The surface covered by this 91-residue minibinder was a largely helical stretch of a MarR family winged helix-turn-helix transcriptional regulator from Lactobacillaceae. Lysines and arginines lined much of it, interspersed with aliphatic, polar and a few acidic side chains. All structures and outcomes described here were computed, and none was tested experimentally.

Target sequence: MDEILLSLNDVSKKHQLRILHNTKANGLTIAEWNLLNQIINGNNTQDKISMQTGLDISTLSRQLKRLVEKSMIIKKAIGHDKRQLVYTATNKGQQSFENIELLNKDLDGKIFNQWSDEEKQVIQKLILRLNNSLSQI

Starting binder: SSPEDERAAAELIEEGRALAAEIEALLRSGDPGAEAEIQRLMNELLNAAQEIGEYLEDPDLRFSASQYMGGPYSEEDILDFLEYFRNFANQ

Backbone model:
Amino acid sequence: MDEILLSLNDVSKKHQLRILHNTKANGLTIAEWNLLNQIINGNNTQDKISMQTGLDISTLSRQLKRLVEKSMIIKKAIGHDKRQLVYTATNKGQQSFENIELLNKDLDGKIFNQWSDEEKQVIQKLILRLNNSLSQI
Amino acid sequence: SSPEDERAAAELIEEGRALAAEIEALLRSGDPGAEAEIQRLMNELLNAAQEIGEYLEDPDLRFSASQYMGGPYSEEDILDFLEYFRNFANQ
């Protein structure tokens, strides 16, 4: 495997570990953080979340239960017959999400602190070119 | 990791064992009608393994599960991951 591709793997692993540390500092796994993001952005039923994420219903039910147990979301029956369940972020859930966003922005700043704007533009263009090369195979 | 995370991981490991056993049984049955269920169960197992890795802060488990994600899963890939997961779970 080319050294560039090996390096991309290593960078991805290191970055994901830093993201995990930020989510765990706020009581969430990355999986739970992604699910909370869906709910905050309006995908607030199991069907909507499953359609957006591709998560199977068993996985989704487990992760929703965990978020409820952590007081990050609540579930509410709605409609005349109370047959629809919607999920809503609590104040704790909203605050945890915003804190993770701030920590991830701080991480980005630390990663690129010694980078010029030109260096960031060049790497972005080269990564896009690599992505296009992979997509044309 | 916290005692809560360790308990969540332990429970999810047991669910993963049950999923692995069910996938193996369906593969061994040779029933061509089981393919969609095998694919769904494999997806559940891979999601569970990633979550176990997050609870335990185990990047190798997370990375190994993520390499398979996105199906469709070949029988070779399924059997390879089942062996890996069982070895992990038996430590």
């Amino acid at each position: 495997m080319d050294e560039i591709l090996l390096s991309l793997n290593d960078v991805s692993k290191k970055h994901q570990l830093r993201i995990l540390h930020n989510t765990k500092a706020n009581g969430l796994t990355i999986a739970e953080w992604n699910l909370l993001n869906q709910i905050i952005n309006g995908n607030n039923t199991q069907d909507k979340i499953s359609m957006q994420t591709g998560l199977d219903i068993s996985t989704l039910s487990r992760q929703l239960k965990r978020l409820v147990e952590k007081s990050m979301i609540i579930k509410k029956a709605i409609g005349h017959d109370k047959r629809q369940l919607v999920y809503t972020a609590t104040n704790k859930g909203q605050q945890s999400f915003e804190n993770i966003e701030l920590l991830n922005k701080d991480l980005d700043g630390k990663i690129f602190n010694q980078w010029s704007d030109e260096e960031k533009q060049v790497i972005q263009k080269l990564i896009l070119r690599l992505n296009n090369s992979l997509s044309q195979i | 990791s916290s005692p809560e995370d360790e308990r969540a991981a332990a429970e999810l490991i047991e669910e993963g064992r049950a999923l692995a056993a069910e996938i193996e049984a369906l593969l061994r049955s040779g029933d061509p009608g089981a393919e969609a269920e095998i694919q769904r169960l494999m997806n559940e197992l891979l999601n569970a393994a990633q979550e176990i890795g997050e609870y335990l802060e185990d990047p190798d488990l997370r990375f190994s599960a993520s390499q398979y994600m996105g199906g469709p899963y070949s029988e070779e890939d399924i059997l390879d991951f089942l062996e890996y997961f069982r070895n992990f779970a038996n430590q």

The binder's second helix supplied much of the starting interface. Its E54 lay against the target's L20, T29 and I30 and hydrogen-bonded to the backbone of I30 and A31, while its E51 paired with the target's R62. On the flanking helices, the binder's D5 reached target K24 and its F63 rested on target K13. Both chains had an arginine at position 62.

The first design carried G71->R, which was predicted to strengthen binding. Neither glycine nor arginine at this binder loop position kept a persistent contact with the target, so the contacts did not explain the gain. This design became the current lead.

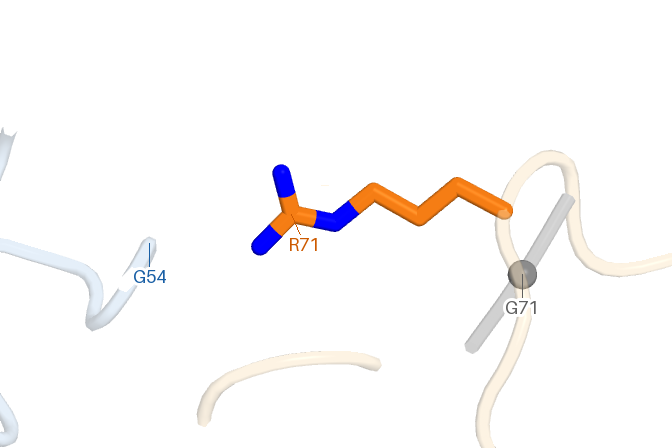
G71->R near the target's G54, with the old residue in gray, the new one in orange and the target in blue. Dashes in these pictures mark polar contacts in a single prediction; only those that persist from model to model count as bonds in the text.

A48->E, in helix 2, was expected to reduce affinity and was not kept. The alanine had only grazed the target's R62, whereas the glutamate lay against it in a salt bridge. Nearby, the binder's N47 lost its hydrogen bond to target D56, although other polar contacts appeared. Perhaps the added carboxylate competed for an arginine already engaged by the binder's E51.

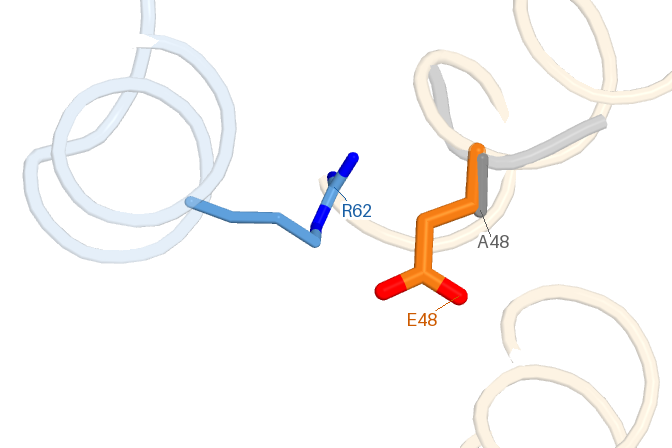
A48->E beside the target's R62.

Together, E54->F, D60->F and R62->F were predicted to weaken binding greatly. In the current lead, the binder's E54 bonded to the target backbone, while on helix 3 its D60 paired with target K13 and its R62 leaned on target I30. The variant could not be placed reliably. Phenyl rings cannot reproduce those polar interactions, a plausible cause, though no single substitution could be blamed.

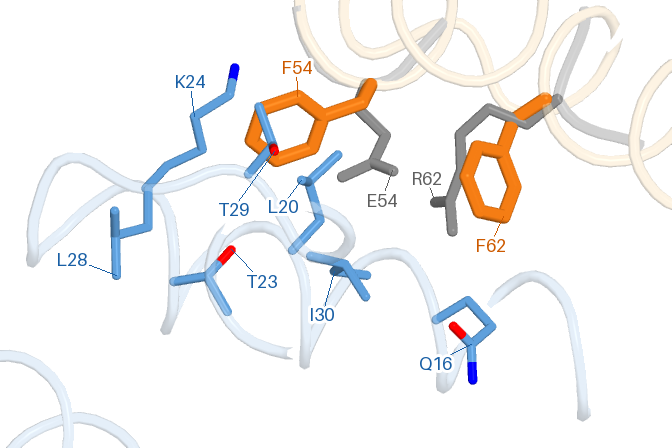
E54->F and R62->F laid onto the earlier pose, with target residues including Q16, L20, T29 and I30.

With N47->A in helix 2, binding was predicted to diminish. The asparagine had hydrogen-bonded to the target's D56 and sat against T59; alanine lost the bond and scarcely reached the threonine. A methyl group was probably too small to cover this patch.

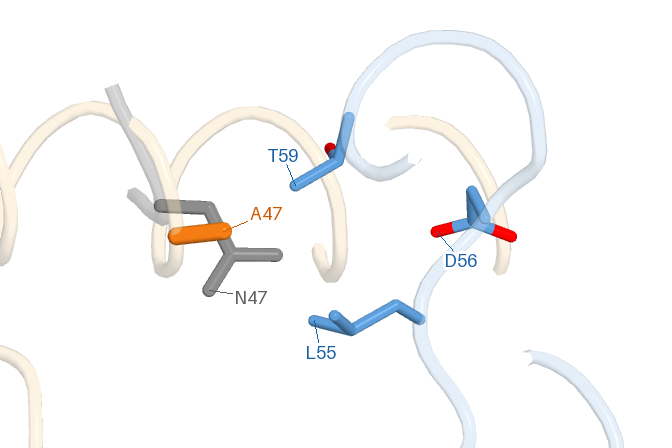
N47->A with the target's L55, D56 and T59.

The next design combined L12->A, E57->Q and R62->E, and was expected to reduce affinity sharply. The binder's L12, on helix 1, had rested on target R62, its loop residue E57 had met target L20 and K24, and its own R62 had touched target I30. No dependable binding mode emerged. Lost packing and the removal of a charge facing K24 may both have contributed.

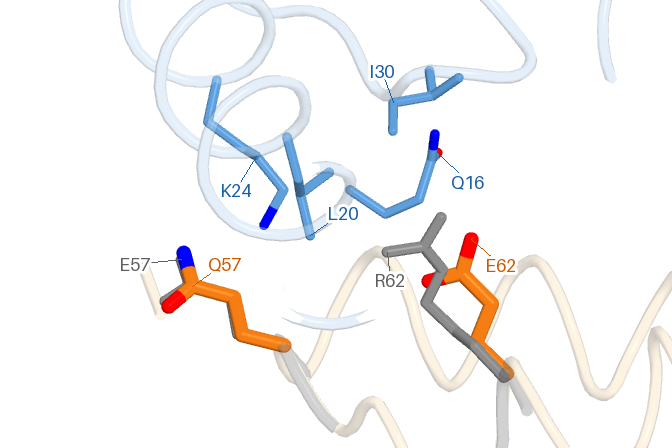
R62->E and E57->Q superimposed on the earlier pose, with the target's Q16, L20, K24 and I30.

A8->E, E57->Q and D60->E were jointly predicted to weaken binding. The binder's new E8, at a previously unengaged spot on helix 1, paired with target R66 but also approached the like-charged target E69. Its Q57 gave up the salt bridge to target K24 and most of the contact with L20, while its E60 preserved the bridge to target K13. Repulsion and the missing K24 pairing may have outweighed the new salt bridge.

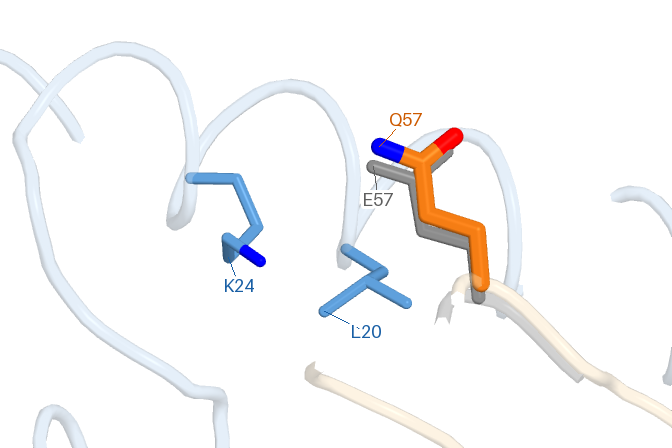
E57->Q next to the target's L20 and K24.

Pairing A8->N with E54->P was predicted to diminish binding severely, and left the binder's placement uncertain. Its A8 had made no lasting target contact, which made position 54 the likelier cause. Proline has no carboxylate to offer the backbone of the target's I30 and A31, and it could also have distorted the end of helix 2.

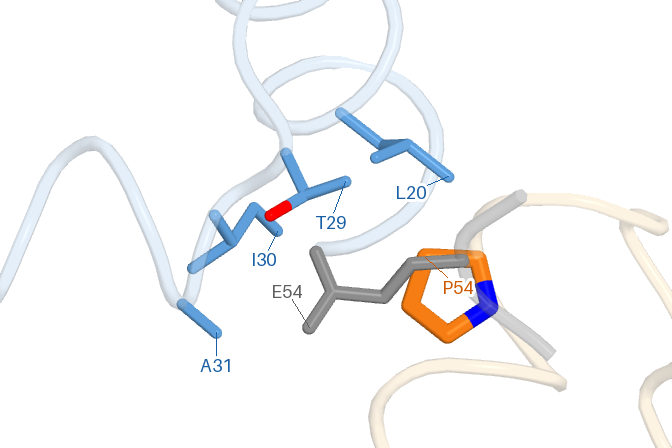
E54->P laid onto the earlier pose, with the target's L20, T29, I30 and A31.

On its own, E51->V was expected to reduce affinity by a wide margin. In the current lead this helix 2 glutamate formed salt bridges with the target's R62 and R66 and lay against Q63, to which it hydrogen-bonded. The valine design had no trustworthy pose. A short, uncharged, branched side chain was presumably a poor partner for that basic cluster.

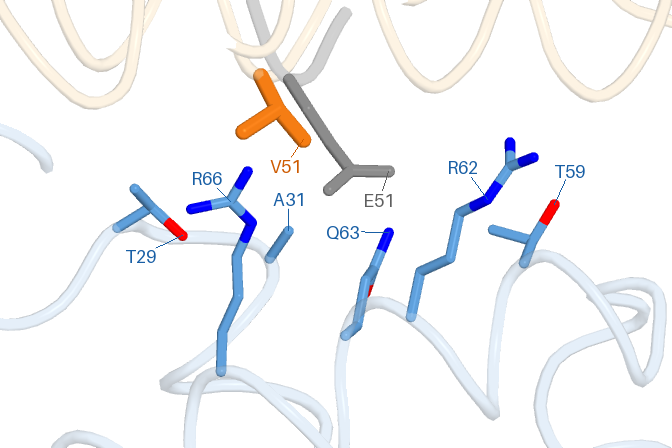
E51->V among target residues including T59, R62, Q63 and R66.

The helix 2 substitutions E44->M and N47->H were predicted to boost binding, and both joined R71 in the current lead. Methionine still lay against the target's D56, but without setting one negative charge beside another. Histidine gave up the hydrogen bond to D56 and covered the target's L55 as well as T59. Either change could have been responsible. Since alanine had also lost that bond, packing may have mattered more than hydrogen bonding at binder position 47.

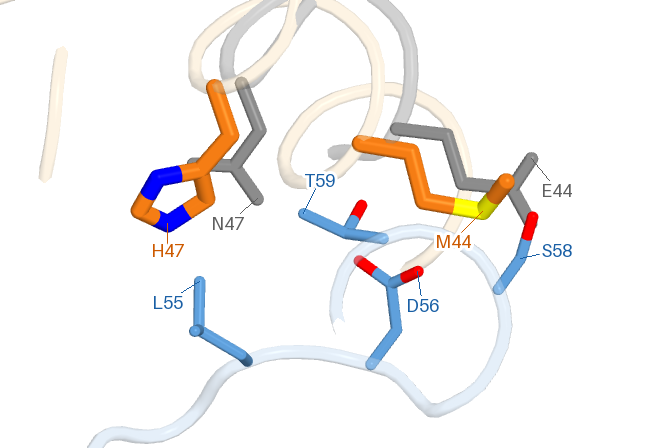
E44->M and N47->H with the target's L55, D56, S58 and T59.

A design with E15->K, N43->S and R62->Q was predicted to weaken binding markedly. On helix 1, the binder's E15 had formed a salt bridge with target R62, which the lysine merely brushed. Its S43 lost a faint contact with target G54 and D56, and its Q62 only skimmed target Q16 and L20, where arginine had hydrogen-bonded to Q16. Reversing a charge opposite an arginine seemed the most damaging part, though it was not tested alone.

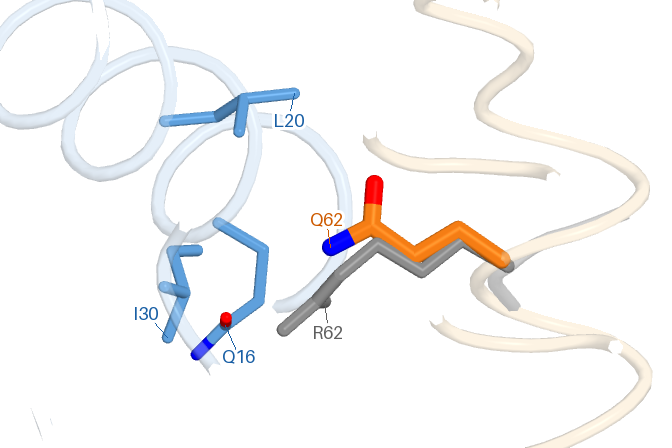
The binder's R62->Q near the target's Q16, L20 and I30.

M42->Y and I52->V, both in helix 2, were expected to enhance affinity and were carried forward. Neither position engaged the target consistently, before or after. An adjustment of the binder's own packing was conceivable, but the interface offered no explanation.

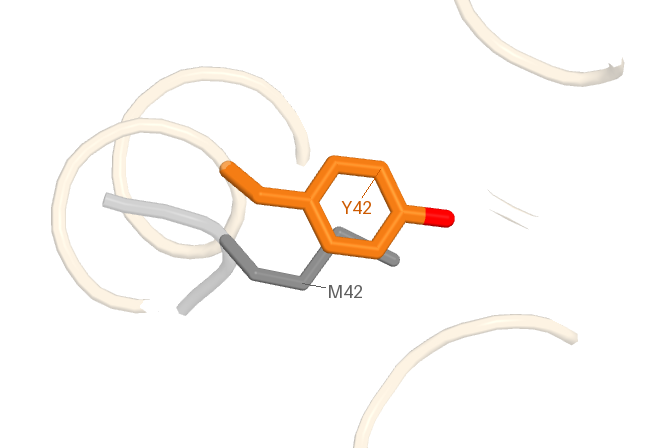
M42->Y, with no target residue close enough to be drawn.

Introducing R62->M, A65->V and Y73->E was predicted to strengthen binding, and all three entered the current lead. The binder's R62 had by then been only loosely in touch with target Q16 and I30. Methionine settled against target Q16 and L20, and the binder's E57 regained contact with L20 too. Binder positions 65 and 73 stayed out of steady contact. A flexible, nonpolar side chain plausibly suited the leucine and its basic surroundings, but its share of the gain was not isolated.

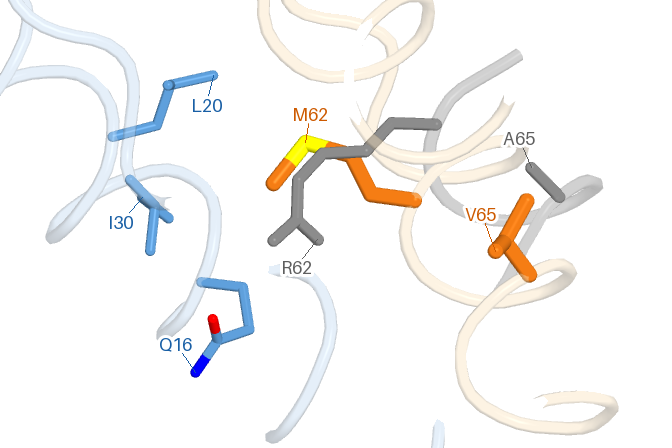
R62->M and A65->V with the target's Q16, L20 and I30.

Affinity was expected to be reduced by Q50->L, E57->D and F63->Y. The binder's L50 lost a light touch on target A31. Its shorter D57 kept the salt bridge to target K24 but no longer lay on L20, and its Y63 gained a hydrogen bond to target N9 while leaving S12. Its M62 also slipped off target Q16. Thinner packing may have been the cost, despite a new contact between binder P59 and target L17.

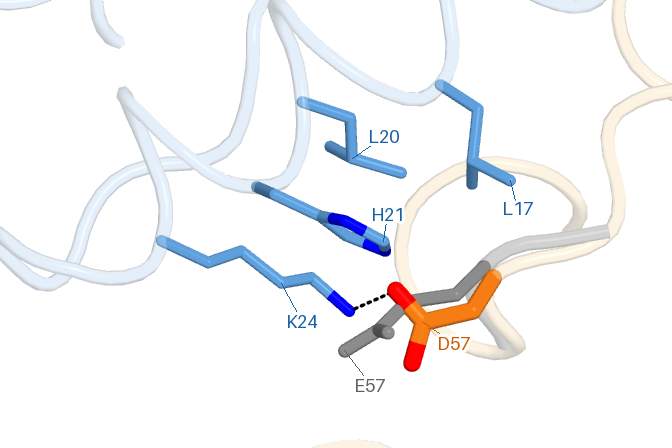
E57->D beside the target's L17, L20, H21 and K24.

The combination of D5->E, E51->V and F63->Y was predicted to diminish binding drastically, with no reliable arrangement of the complex. The binder's D5 had paired with target K24, and its F63 had covered target N9, S12 and K13. Because E51->V had done similar damage alone, losing that glutamate was probably enough to account for the result.

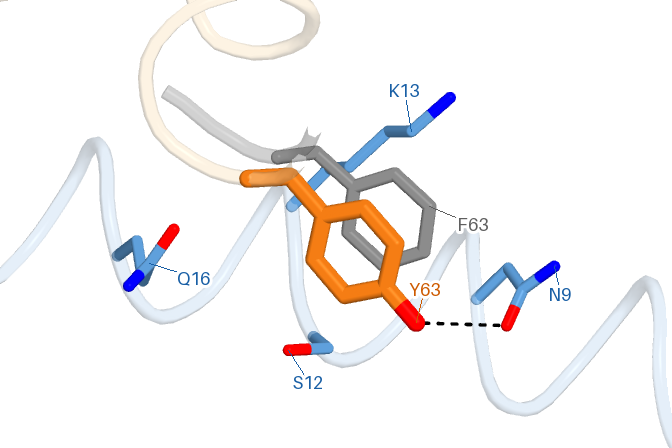
F63->Y with the target's N9, S12, K13 and Q16.

Y55->P with P59->A was expected to reduce affinity steeply. At the end of helix 2, the binder's Y55 had lain against target T29 and R66, hydrogen-bonded to E32 and R66, and bonded to K24 through its backbone. Its P59 had only grazed target K13 and L17. The variant could not be positioned with confidence, and replacing the well-connected tyrosine with a helix breaker seemed the likelier reason.

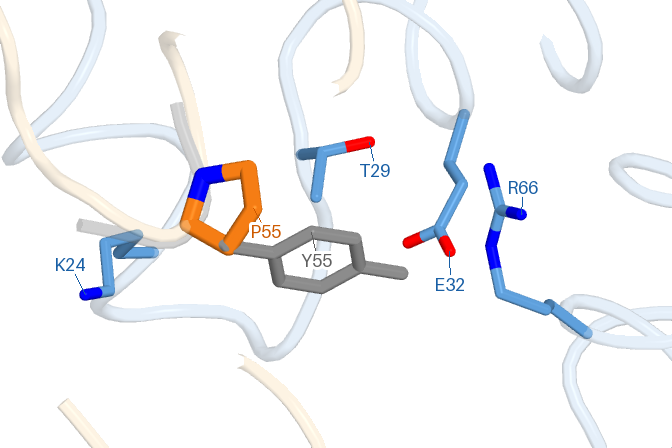
Y55->P among the target's K24, T29, E32 and R66.

Another design carried L12->I, Y55->W and E57->L, which were predicted to weaken binding greatly. The binder's I12 met target R66 instead of R62. Its W55 lay against target K24, T29 and K70 but lacked the tyrosine's hydrogen bonds to E32 and R66. Its L57 touched target L20 and H21 and lost the K24 salt bridge. Nonpolar contact apparently could not make up for these polar interactions.

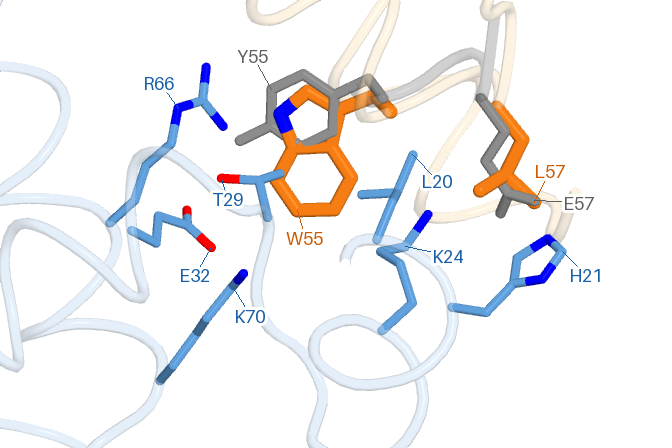
Y55->W and E57->L with target residues including L20, K24, E32 and R66.

F63->D, in helix 3, was predicted to leave binding essentially unchanged, so the current lead kept phenylalanine. Aspartate let go of the target's N9 and S12 but stayed against K13 and formed a salt bridge with it, while the binder's D60 lost its own. The lysine seemed simply to have changed partners.

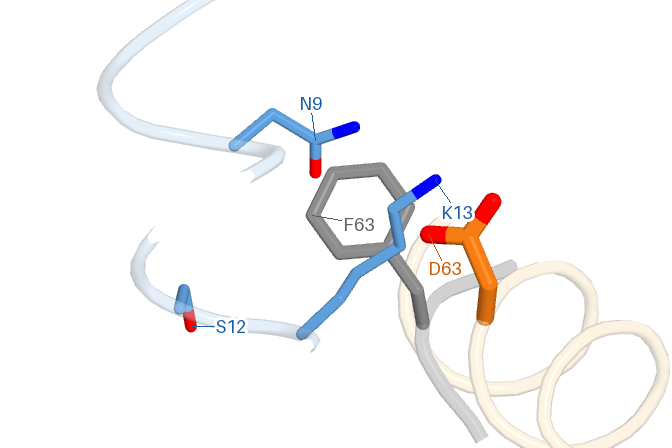
F63->D next to the target's N9, S12 and K13.

Binding was predicted to diminish sharply with E15->S and E54->K, and no credible pose was found. Serine removed the charge that had paired with the target's R62. Lysine put a positive group where glutamate had bonded to the backbone of target I30 and A31, at the start of a helix, a setting that generally favors an anion. Either could have contributed.

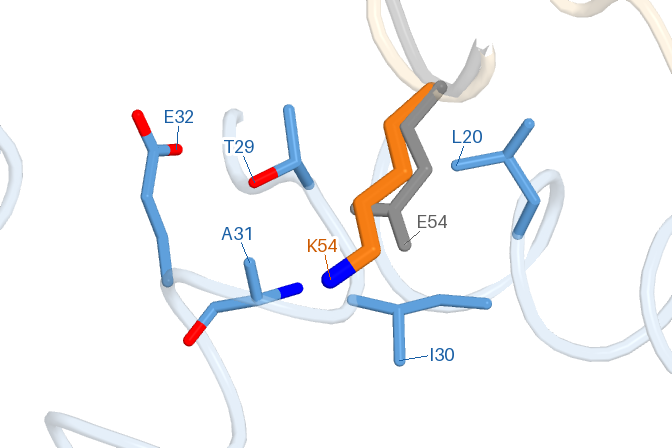
E54->K superimposed on the earlier pose, with the target's L20, T29, I30, A31 and E32.

E54->R together with D60->T was expected to reduce affinity severely, again leaving the binding mode unresolved. An arginine side chain cannot accept hydrogen bonds from the target's backbone amides, and threonine cannot form a salt bridge with target K13. The result fitted a need for glutamate at binder position 54, although that residue was never changed alone.

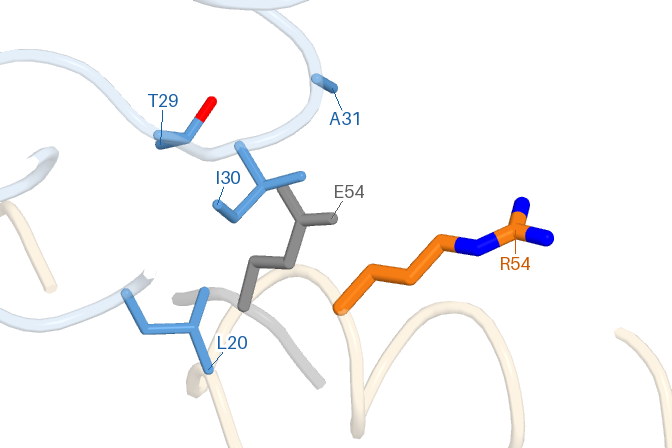
E54->R laid onto the earlier pose, with the target's L20, T29, I30 and A31.

The best design overall carried M42->Y, E44->M, N47->H, I52->V, R62->M, A65->V, G71->R and Y73->E. Together they were predicted to strengthen binding greatly over the start, with a confidently modelled interface.

Final binder: SSPEDERAAAELIEEGRALAAEIEALLRSGDPGAEAEIQRLYNMLLHAAQEVGEYLEDPDLMFSVSQYMGRPESEEDILDFLEYFRNFANQ

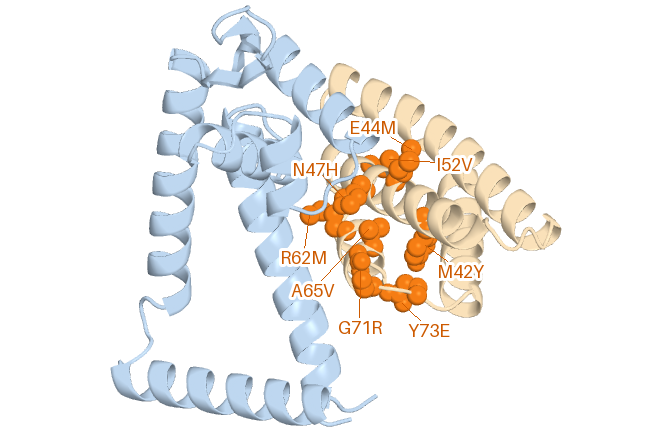
The whole final complex, with the target in pale blue, the binder in pale orange and the side chains that differ from the start as orange spheres.

Against this target, the predictions favored an acidic, hydrogen-bonding center on the binder's helix 2. The clearest case was glutamate at 51, facing the target's R62, Q63 and R66. Combined substitutions also pointed to glutamate at 54 for the target's I30 and A31 backbone, and tyrosine at 55 for its E32 and R66. Around that center, the favored design kept acids opposite basic residues: binder E15 at target R62, binder D5 and E57 at target K24, and binder D60 at target K13.

At the edges, the predictions favored sizeable, largely uncharged side chains: methionine at 44 beside target D56, histidine at 47 over target L55 and T59, and methionine at 62 against target Q16 and L20. Binder position 63 accepted either phenylalanine or aspartate, and some gains came from positions with no steady target contact. The predictions argued against prolines in helix 2, alanine at 47, reversing the interface's acidic charges, and exchanging its central polar residues for hydrophobic ones. Extra salt bridges to target residues that already had partners brought no predicted benefit.